Substitutions at a nanobody interface with beta-phosphoglucomutase

The target was beta-phosphoglucomutase from Cytophagales, an enzyme that interconverts phosphorylated forms of glucose. The site lay on two helical stretches and an adjoining loop, where hydrophobic and charged side chains were intermixed.

Target sequence: MMVYKLRYNMPIAAVLLDMDGVVVDNLPYHVDAWLLFCEQHGIPLTREIFYKELNGMNSKDTFEWFYQREMSAEEVAHLEEKKELIYRNFYADHRKAAPGLVTFLETLQKEGIPCALATSAGKGNIDFIVDGLGIRSFFKAIVGGGEVKKGKPDPEIYLKAAQILGVDPAQCWVVEDSLQGVQAGLSAGMQVVGMTTSHTAAELSHTQIQVPHFVDLFDLIHAK

Starting nanobody sequence: QVQLVESGGGLVQPRGSLRLSCAASGFEGPILMMSWYRQAPGKEREMVSTILILSESKNYSDSVKGRFTISRDNAKNTVYLHMNSLKPEDTAVYYCNAKTLKLSPWGQGTQVTVSS

Modelled complex:
């Protein structure tokens, strides 16, 4: 098995963060939102089936899995809105930044390293998290799911974030927790940090480094 | 009428244990999340532990991880907080909260006092 290590002597031009599972450790709230949505719509879903079959899957693929057919962007958006309202109701009073996130963002700002948010989420969930945590000012760019043609694992979202920041993709770090998101970062030609919030370090072994939180990542930025 | 009744508080020695109960009744719709909060004198109410009913996912504040355990009796609509290795800093009124799609009521609280 090959272990990839972060290259400490490479300049870091930017850091690109996923939102769900990275900025916030919110997977359980999404799981319950899906379970309730499915109960309300007569779809048999269990916690076990979700984690086995759907974990890390985008909303369009999830709805098509449920309904066993292709679905239009309009139909997906409509159903997704219903599910996301449930999620926001569950999570509103429990919103909390991932351990070490704010200190990490402050450090990037002090070091002059631009940071972008690159997430499959829509504007409603982006605003809910970013404004709820008061962290909007840390991001030079925010790229949501509605701003790209192809979702993760396609590299478009990360390439767009790098383009907006005006930086070379080869000098960008991506922080991701999902297999699809890791693939998007690697396909963009970027360095990828696996955050072990929804997958194990073994499952994320194809990333350059695996960390459980931003405290460990802060040490890596300052390492020689 | 919607009601949350906490019980099981009391005076306990450091490193001792207590079990709190919260019994829910009178809800018309399903309870989706139940939580324990606590409030020490002069401090704001803070989350201690939460259970998400459908997935049975459990969350704990950093100050209680490894010492407290939340559990639920599905048949009775009751949640428990098993508190071990208690410290004087755990002294507070402990409140139960339940959440449905429309309501988020609170119990009246139960006092936990850990002698210093």
């Amino acid at each position: 098995m090959m272990v990839y290590k972060l290259r400490y002597n490479m300049p870091i031009a930017a850091v690109l963060l996923d939102m769900d599972g990275v900025v916030v450790d919110n997977l359980p709230y999404h799981v319950d939102a899906w379970l309730l949505f499915c109960e309300q719509h007569g779809i048999p879903l269990t916690r076990e089936i979700f984690y086995k079959e759907l974990n890390g899957m985008n909303s369009k693929d999830t709805f098509e899995w449920f309904y066993q057919r292709e679905m239009s962007a309009e139909e997906v958006a409509h159903l997704e809105e219903k599910k996301e309202l449930i999620y926001r109701n569950f999570y509103a009073d429990h919103r909390k930044a991932a351990p070490g996130l704010v200190t990490f963002l402050e450090t990037l700002q002090k070091e002059g390293i631009p940071c972008a948010l690159a997430t499959s989420a829509g504007k409603g969930n982006i605003d809910f998290i970013v404004d709820g945590l008061g962290i909007r000012s840390f991001f030079k760019a925010i790229v949501g799911g509605g701003e790209v043609k192809k979702g993760k694992p396609d590299p478009e979202i990360y390439l767009k974030a790098a383009q907006i920041l005006g930086v070379d993709p080869a000098q960008c770090w991506v922080v991701e927790d999902s297999l699809q998101g890791v693939q998007a970062g690697l396909s963009a030609g970027m360095q990828v940090v696996g955050m072990t919030t929804s997958h194990t370090a073994a499952e994320l072994s194809h990333t350059q480094i695996q960390v459980p939180h931003f405290v460990d990542l802060f040490d890596l930025i300052h390492a020689k | 009428q919607v009601q949350l009744v906490e019980s099981g508080g009391g005076l306990v020695q450091p490193r001792g244990s207590l079990r709190l109960s919260c019994a829910a009744s009178g809800f018309e719709g399903p309870i989706l999340m139940m939580s324990w909060y606590r409030q020490a004198p002069g401090k704001e109410r803070e989350m201690v532990s939460t259970i998400l009913i459908l997935s049975e996912s459990k969350n704990y504040s950093d100050s209680v991880k490894g010492r407290f355990t939340i559990s639920r009796d599905n048949a009775k609509n009751t949640v428990y907080l098993h508190m071990n290795s208690l410290k004087p800093e755990d002294t507070a009124v402990y409140y139960c909260n339940a959440k449905t799609l429309k309501l988020s009521p609170w119990g009246q609280g139960t006092q936990v006092t850990v002698s210093s």

Residues were numbered sequentially along each chain, without an antibody numbering scheme. All structures were models, and all effects on binding were predicted from them rather than measured. Each round altered the best design so far, the incumbent, and was compared with it. Substitutions always refer to the binder.

Round 1 made L32Y in CDR1, where the leucine rested against target L36 and F90. The predicted outcome was a large loss of affinity. No reliable binding pose emerged, perhaps because the larger aromatic ring was poorly accommodated in this version of the binder.

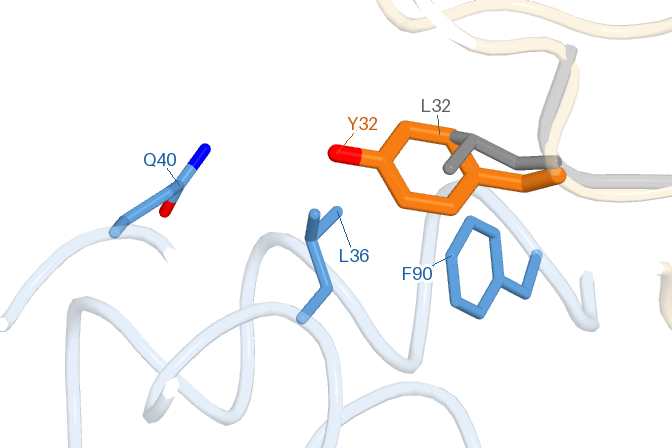
L32Y laid onto the earlier pose near target L36, Q40 and F90, with the old side chain gray, the new one orange and target residues blue. Throughout, dashed lines are the polar contacts of just the one model drawn; a bond that most other predictions lack is treated as absent in the text.

Round 2 made L54H in CDR2. The leucine lay against target L35 and L36, and its backbone hydrogen-bonded to target D32. The substitution pushed predicted binding sharply downward. The complex could not be modelled with confidence; a polar imidazole was plausibly a poor partner for two leucines.

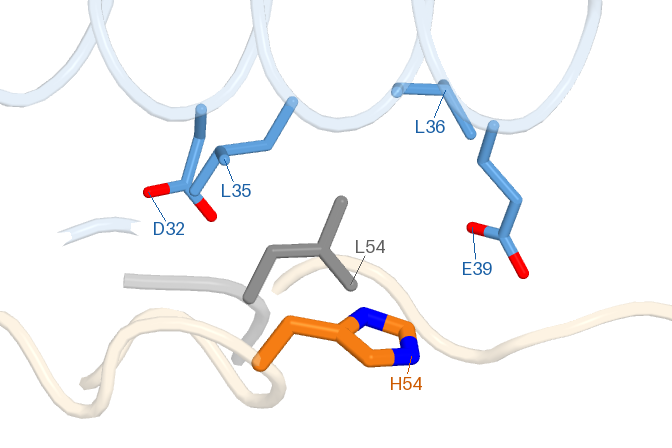
L54H laid onto the earlier pose near target D32, L35, L36 and E39.

Round 3 combined L32M + L101N. Binder L32 contacted target L36 and F90, while binder L101, in CDR3, only grazed target L36 and Q40. The variant was predicted to associate far less readily than the incumbent. It had no dependable pose, and either the flexible methionine or the polar asparagine could have been responsible.

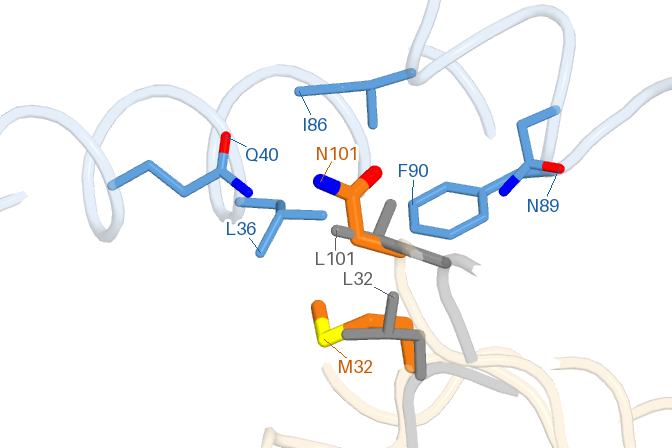
L32M + L101N beside target L36, Q40, I86, N89 and F90.

Round 4 made L52V + S55L in CDR2. Binder L52 sat against target P28, Y29 and D32. Binder S55 hydrogen-bonded to target D32 through both hydroxyl and backbone, and met target R47 through packing and another backbone bond. A large loss of affinity was predicted, with no convincing pose. Valine has less reach than leucine, and leucine lacks serine's hydroxyl, so both were plausible causes.

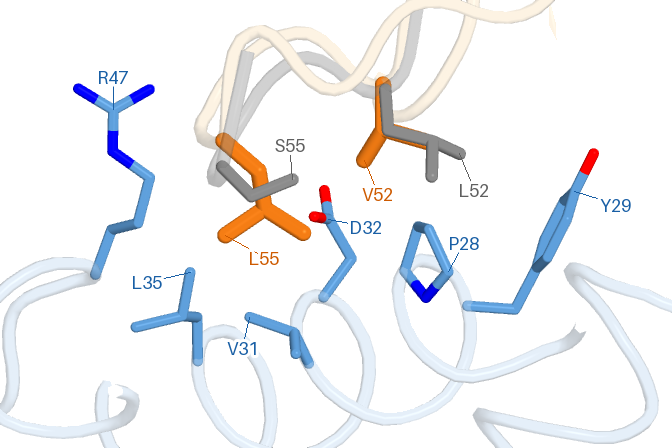
L52V + S55L laid onto the earlier pose near target P28, Y29, D32 and R47.

Round 5 paired L54N + L101I, replacing the leucine against target L35 and L36 and the one at the fringe of target L36 and Q40. Predicted binding fell steeply, and the pose was uncertain. Asparagine roughly matches leucine in shape but is polar, which may have spoiled the hydrophobic contact, although the isoleucine could not be excluded.

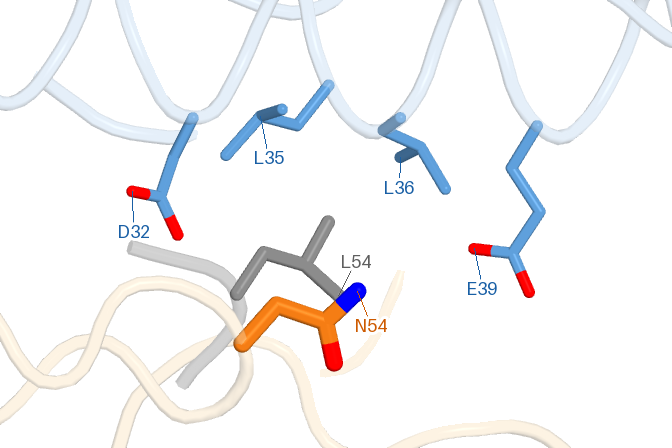
L54N beside target D32, L35, L36 and E39.

Round 6 made L54W alone, again replacing the partner of target L35 and L36. This variant was expected to associate much less readily than the incumbent, and no trustworthy pose was found. Since tryptophan is largely hydrophobic, the result suggested that size and shape mattered here as well as polarity.

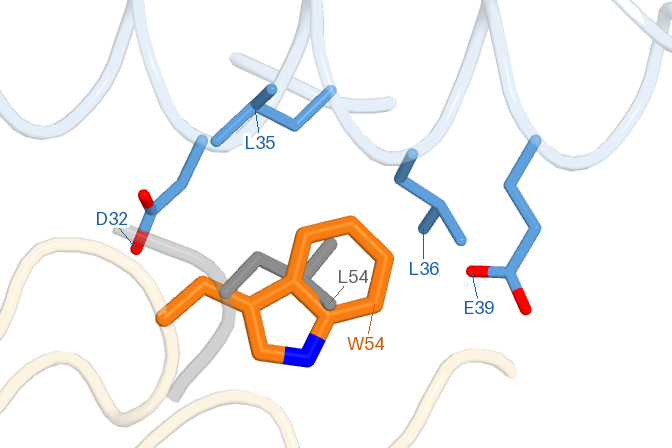
L54W beside target D32, L35, L36 and E39.

Round 7 combined L32I + S35T. Binder L32 leaned on target L36 and F90, and binder S35 brushed target H94. The prediction was a large loss of affinity, without a settled pose. Both substitutions added a branch next to the backbone, which can crowd neighbours, but their effects were not separated.

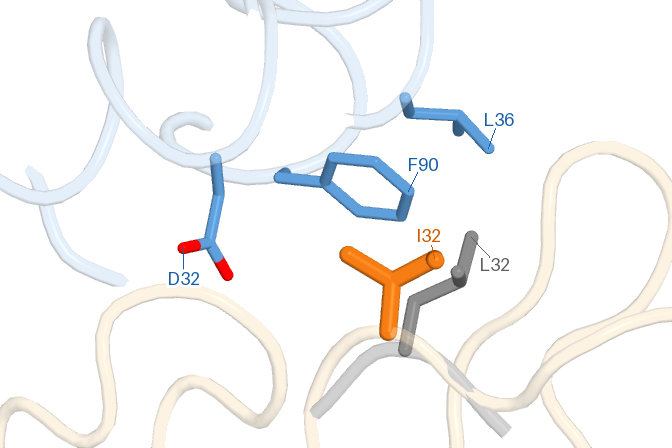
L32I beside target D32, L36 and F90.

Round 8 made G29D in CDR1, where the glycine had no consistent contact with the target. The substitution moved predicted binding upward and was carried forward in a new incumbent. The aspartate made no consistent contact either, so the contacts did not explain the gain. Replacing glycine may have restricted the loop's flexibility.

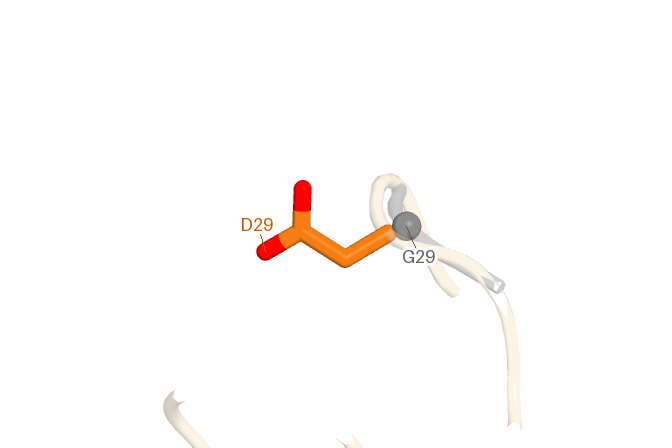
G29D, with no target residue near enough to be drawn.

Round 9 made L52H, replacing the leucine against target P28, Y29 and D32. The variant was predicted to associate far less readily than the incumbent. No reliable pose was obtained. The proline and tyrosine rings offered a mostly nonpolar surface, which leucine probably fitted better than a flat, polar imidazole.

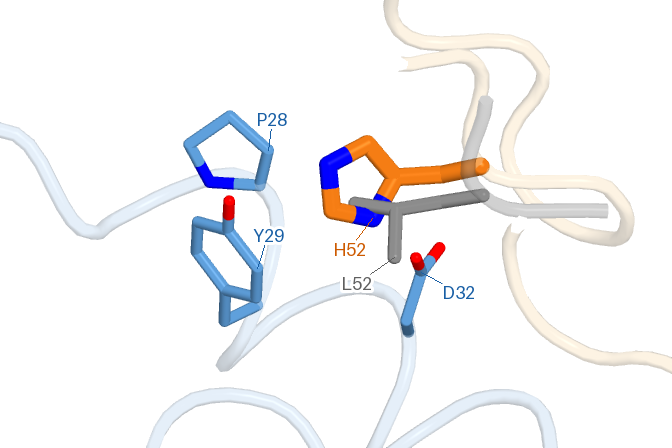
L52H beside target P28, Y29 and D32.

Round 10 made S57T in CDR2, where the serine touched target P28. The predicted outcome was essentially unchanged affinity, and the incumbent stayed. Threonine kept that contact, and a backbone hydrogen bond appeared between binder L101 and target N89 without evident benefit. The position apparently had room for an extra methyl group but no need of it.

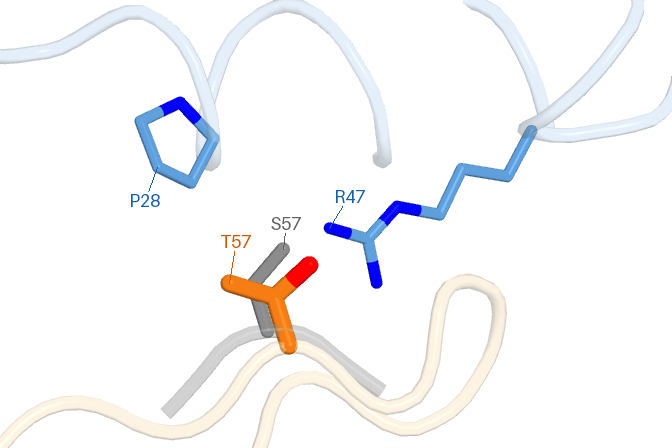
S57T beside target P28 and R47.

Round 11 made E56G, replacing a CDR2 glutamate in only glancing contact with target R47. Predicted binding hardly moved, and the substitution was not kept. Glycine had no lasting contact, and binder S57 lost touch with target P28. Both interactions therefore seemed peripheral, despite the opposite charges of glutamate and arginine.

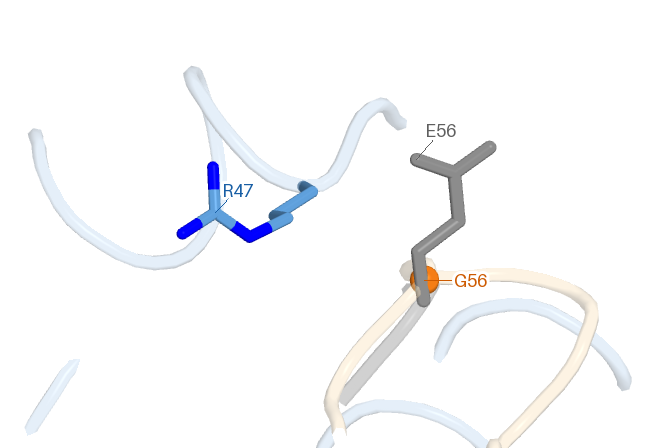
E56G beside target R47.

Round 12 combined T50N + S55K in CDR2. In the incumbent, binder T50 both touched and hydrogen-bonded to target H94, while binder S55 engaged target D32 and R47. The variant was expected to associate much less readily, and its pose was unresolved. Lysine may have been too long or been repelled by target R47, but disruption at target H94 was also possible.

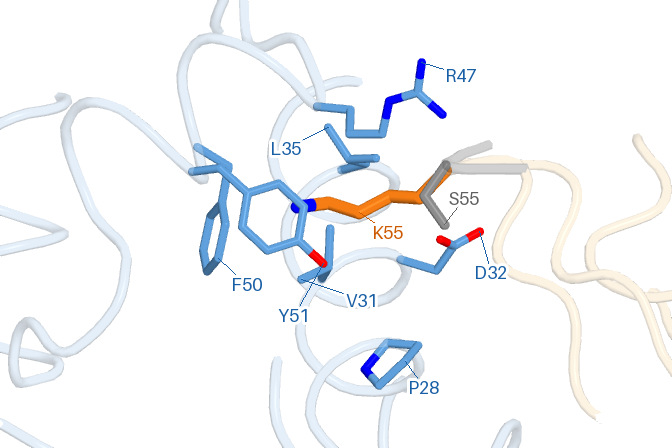
S55K laid onto the earlier pose near target residues including P28, D32, L35 and R47.

Round 13 made P30R + M33I in CDR1. The proline had no regular target contact, and the methionine lay against target F90 and H94. A gain of affinity was predicted, and both substitutions joined G29D in the incumbent. Binder R30 formed a salt bridge with target E39, binder I33 preserved the methionine's contacts, and the binder L101 backbone bonded to target N89. That backbone bond had brought no clear gain in round 10, making the salt bridge an attractive explanation, though neither substitution was tested alone.

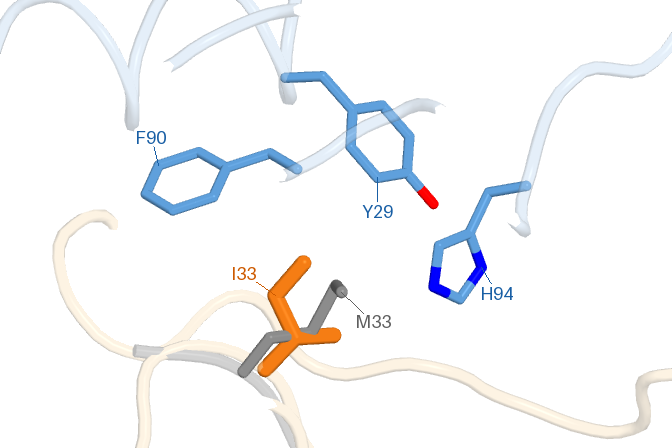
M33I beside target Y29, F90 and H94.

Round 14 paired L32G + E56G. The leucine contacted target L36 and F90, and the glutamate by then had no stable contact. The pair pushed predicted binding downward. Binder G32 only skimmed target D32 and F90, and new packing of binder R30 on target L36, and of binder L101 on target I86 and N89, did not compensate. Because E56G had been neutral in an earlier background, loss of the hydrophobic side chain at binder position 32 was the likelier cause.

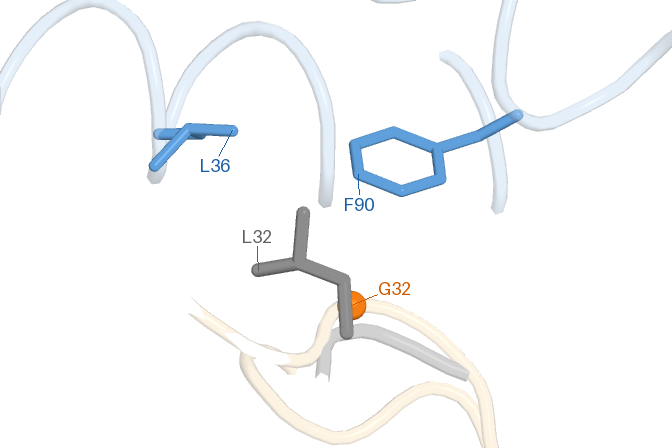
L32G beside target L36 and F90.

Round 15 made I33R + L52A. The isoleucine rested on target F90 and H94, and the leucine on target P28, Y29 and D32. The variant was predicted to associate far less readily than the incumbent, and no credible pose remained. One substitution put a charge against aromatic rings and the other removed most of a packing side chain; either might have sufficed.

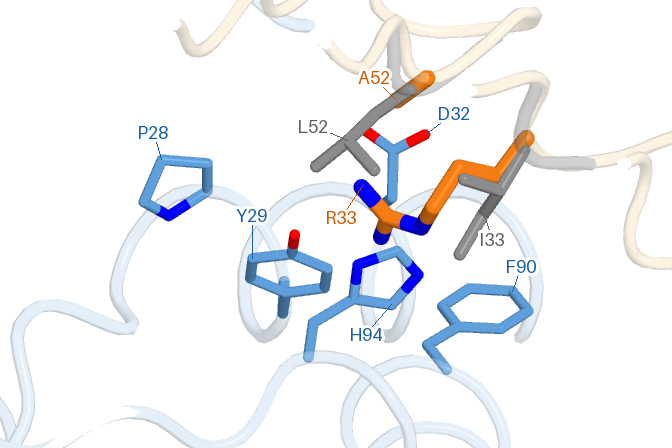
I33R + L52A laid onto the earlier pose near target P28, Y29, D32, F90 and H94.

Round 16 combined L32Y + I53L. Binder L32 lay against target L36 and F90, while binder I53, in CDR2, made slight contact with target D32. The predicted outcome was a gain of affinity, and both substitutions entered the incumbent. Tyrosine retained the leucine's partners, and binder L53 remained marginal. Binder I33 now also reached target Y29, and binder L54 packed against target D32, suggesting a closer fit. L32Y alone had incurred a large predicted loss in round 1, so its effect seemed to depend on context: I53L or the intervening CDR1 substitutions may have let the ring settle.

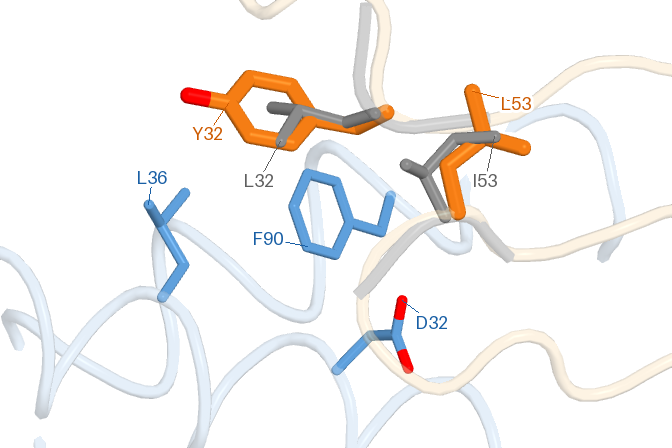
L32Y + I53L beside target D32, L36 and F90.

Round 17 made L52E + L54E, replacing the leucines that together covered target P28, Y29, D32, L35 and L36. Predicted binding dropped sharply. The binder adopted a different pose, with its E52 touching and hydrogen-bonding to target G100 and T103, and its E54 near the like charge of target E106. Two carboxylates were probably incompatible with the original nonpolar patch and the acidic target D32 within it.

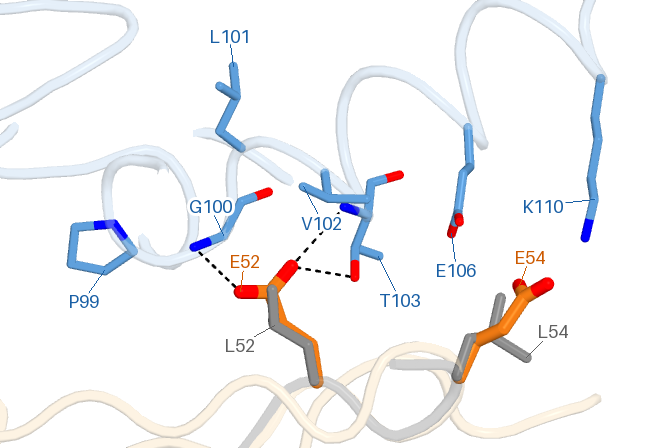
L52E + L54E, with the old binder laid onto the new pose, near target residues including G100, T103 and E106.

Round 18 made S55G + L101E. The serine hydrogen-bonded to target D32 and lay against target R47; the leucine touched target L36 and bonded through its backbone to target N89. The variant was expected to associate far less readily than the incumbent. The pose shifted: binder G55 made backbone bonds to target D32 and R47 but had no hydroxyl to offer, binder E101 scarcely reached target N89, and binder I33 left target Y29. Weakened anchoring in either loop could have accounted for the loss.

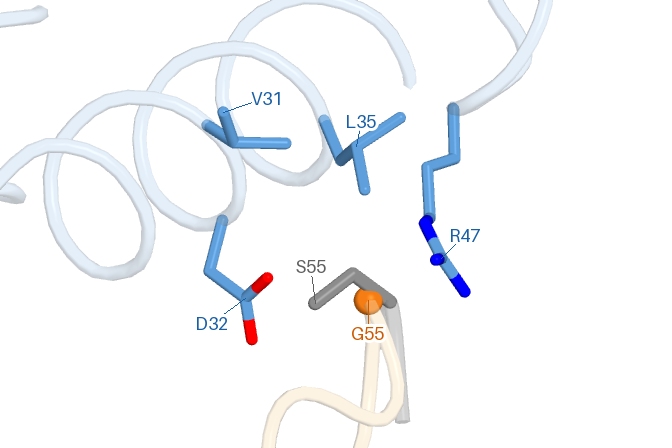
S55G beside target V31, D32, L35 and R47.

The best design was thus that of round 16, carrying G29D + P30R + L32Y + M33I + I53L. It was predicted to bind far better than the starting nanobody, with a confidently modelled interface.

Final sequence: QVQLVESGGGLVQPRGSLRLSCAASGFEDRIYIMSWYRQAPGKEREMVSTILLLSESKNYSDSVKGRFTISRDNAKNTVYLHMNSLKPEDTAVYYCNAKTLKLSPWGQGTQVTVSS

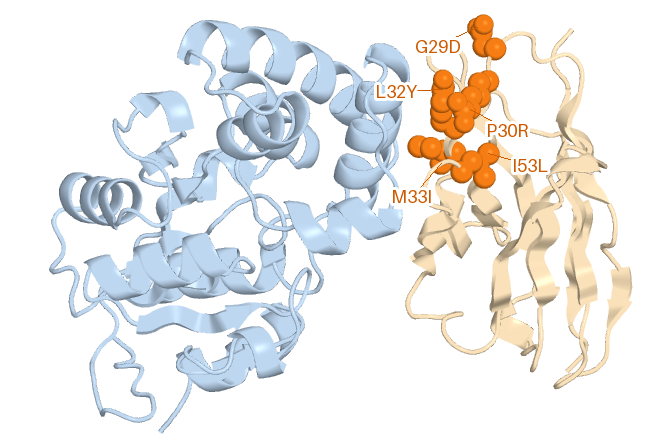
The final complex, with the target pale blue, the binder pale orange and side chains that differ from the start as orange spheres.

The predictions favored a hydrophobic centre with polar anchors. In CDR2, they favored leucine at binder position 52, against target P28, Y29 and D32, and at 54, against target D32, L35 and L36. Serine at binder position 55 supplied a small hydrogen-bonding partner for target D32. In CDR1, binder position 32 called for a substantial side chain against target L36 and F90, leucine or, in the right context, tyrosine, while isoleucine at 33 covered target Y29, F90 and H94. Around these, binder R30 paired with target E39, the untested binder K99 paired with target D93 and contacted target N89 and F90, and binder L101 met target L36 and N89. Aspartate at binder position 29 was favored without a direct contact, and positions 56 and 57 tolerated the substitutions tried.

The predictions argued most directly against histidine at binder position 52 or 54 and tryptophan at 54. With less certainty, because the substitutions came in pairs, they disfavored charges on the hydrophobic patch, smaller side chains at binder positions 32 and 52, and replacement of binder S55 or L101.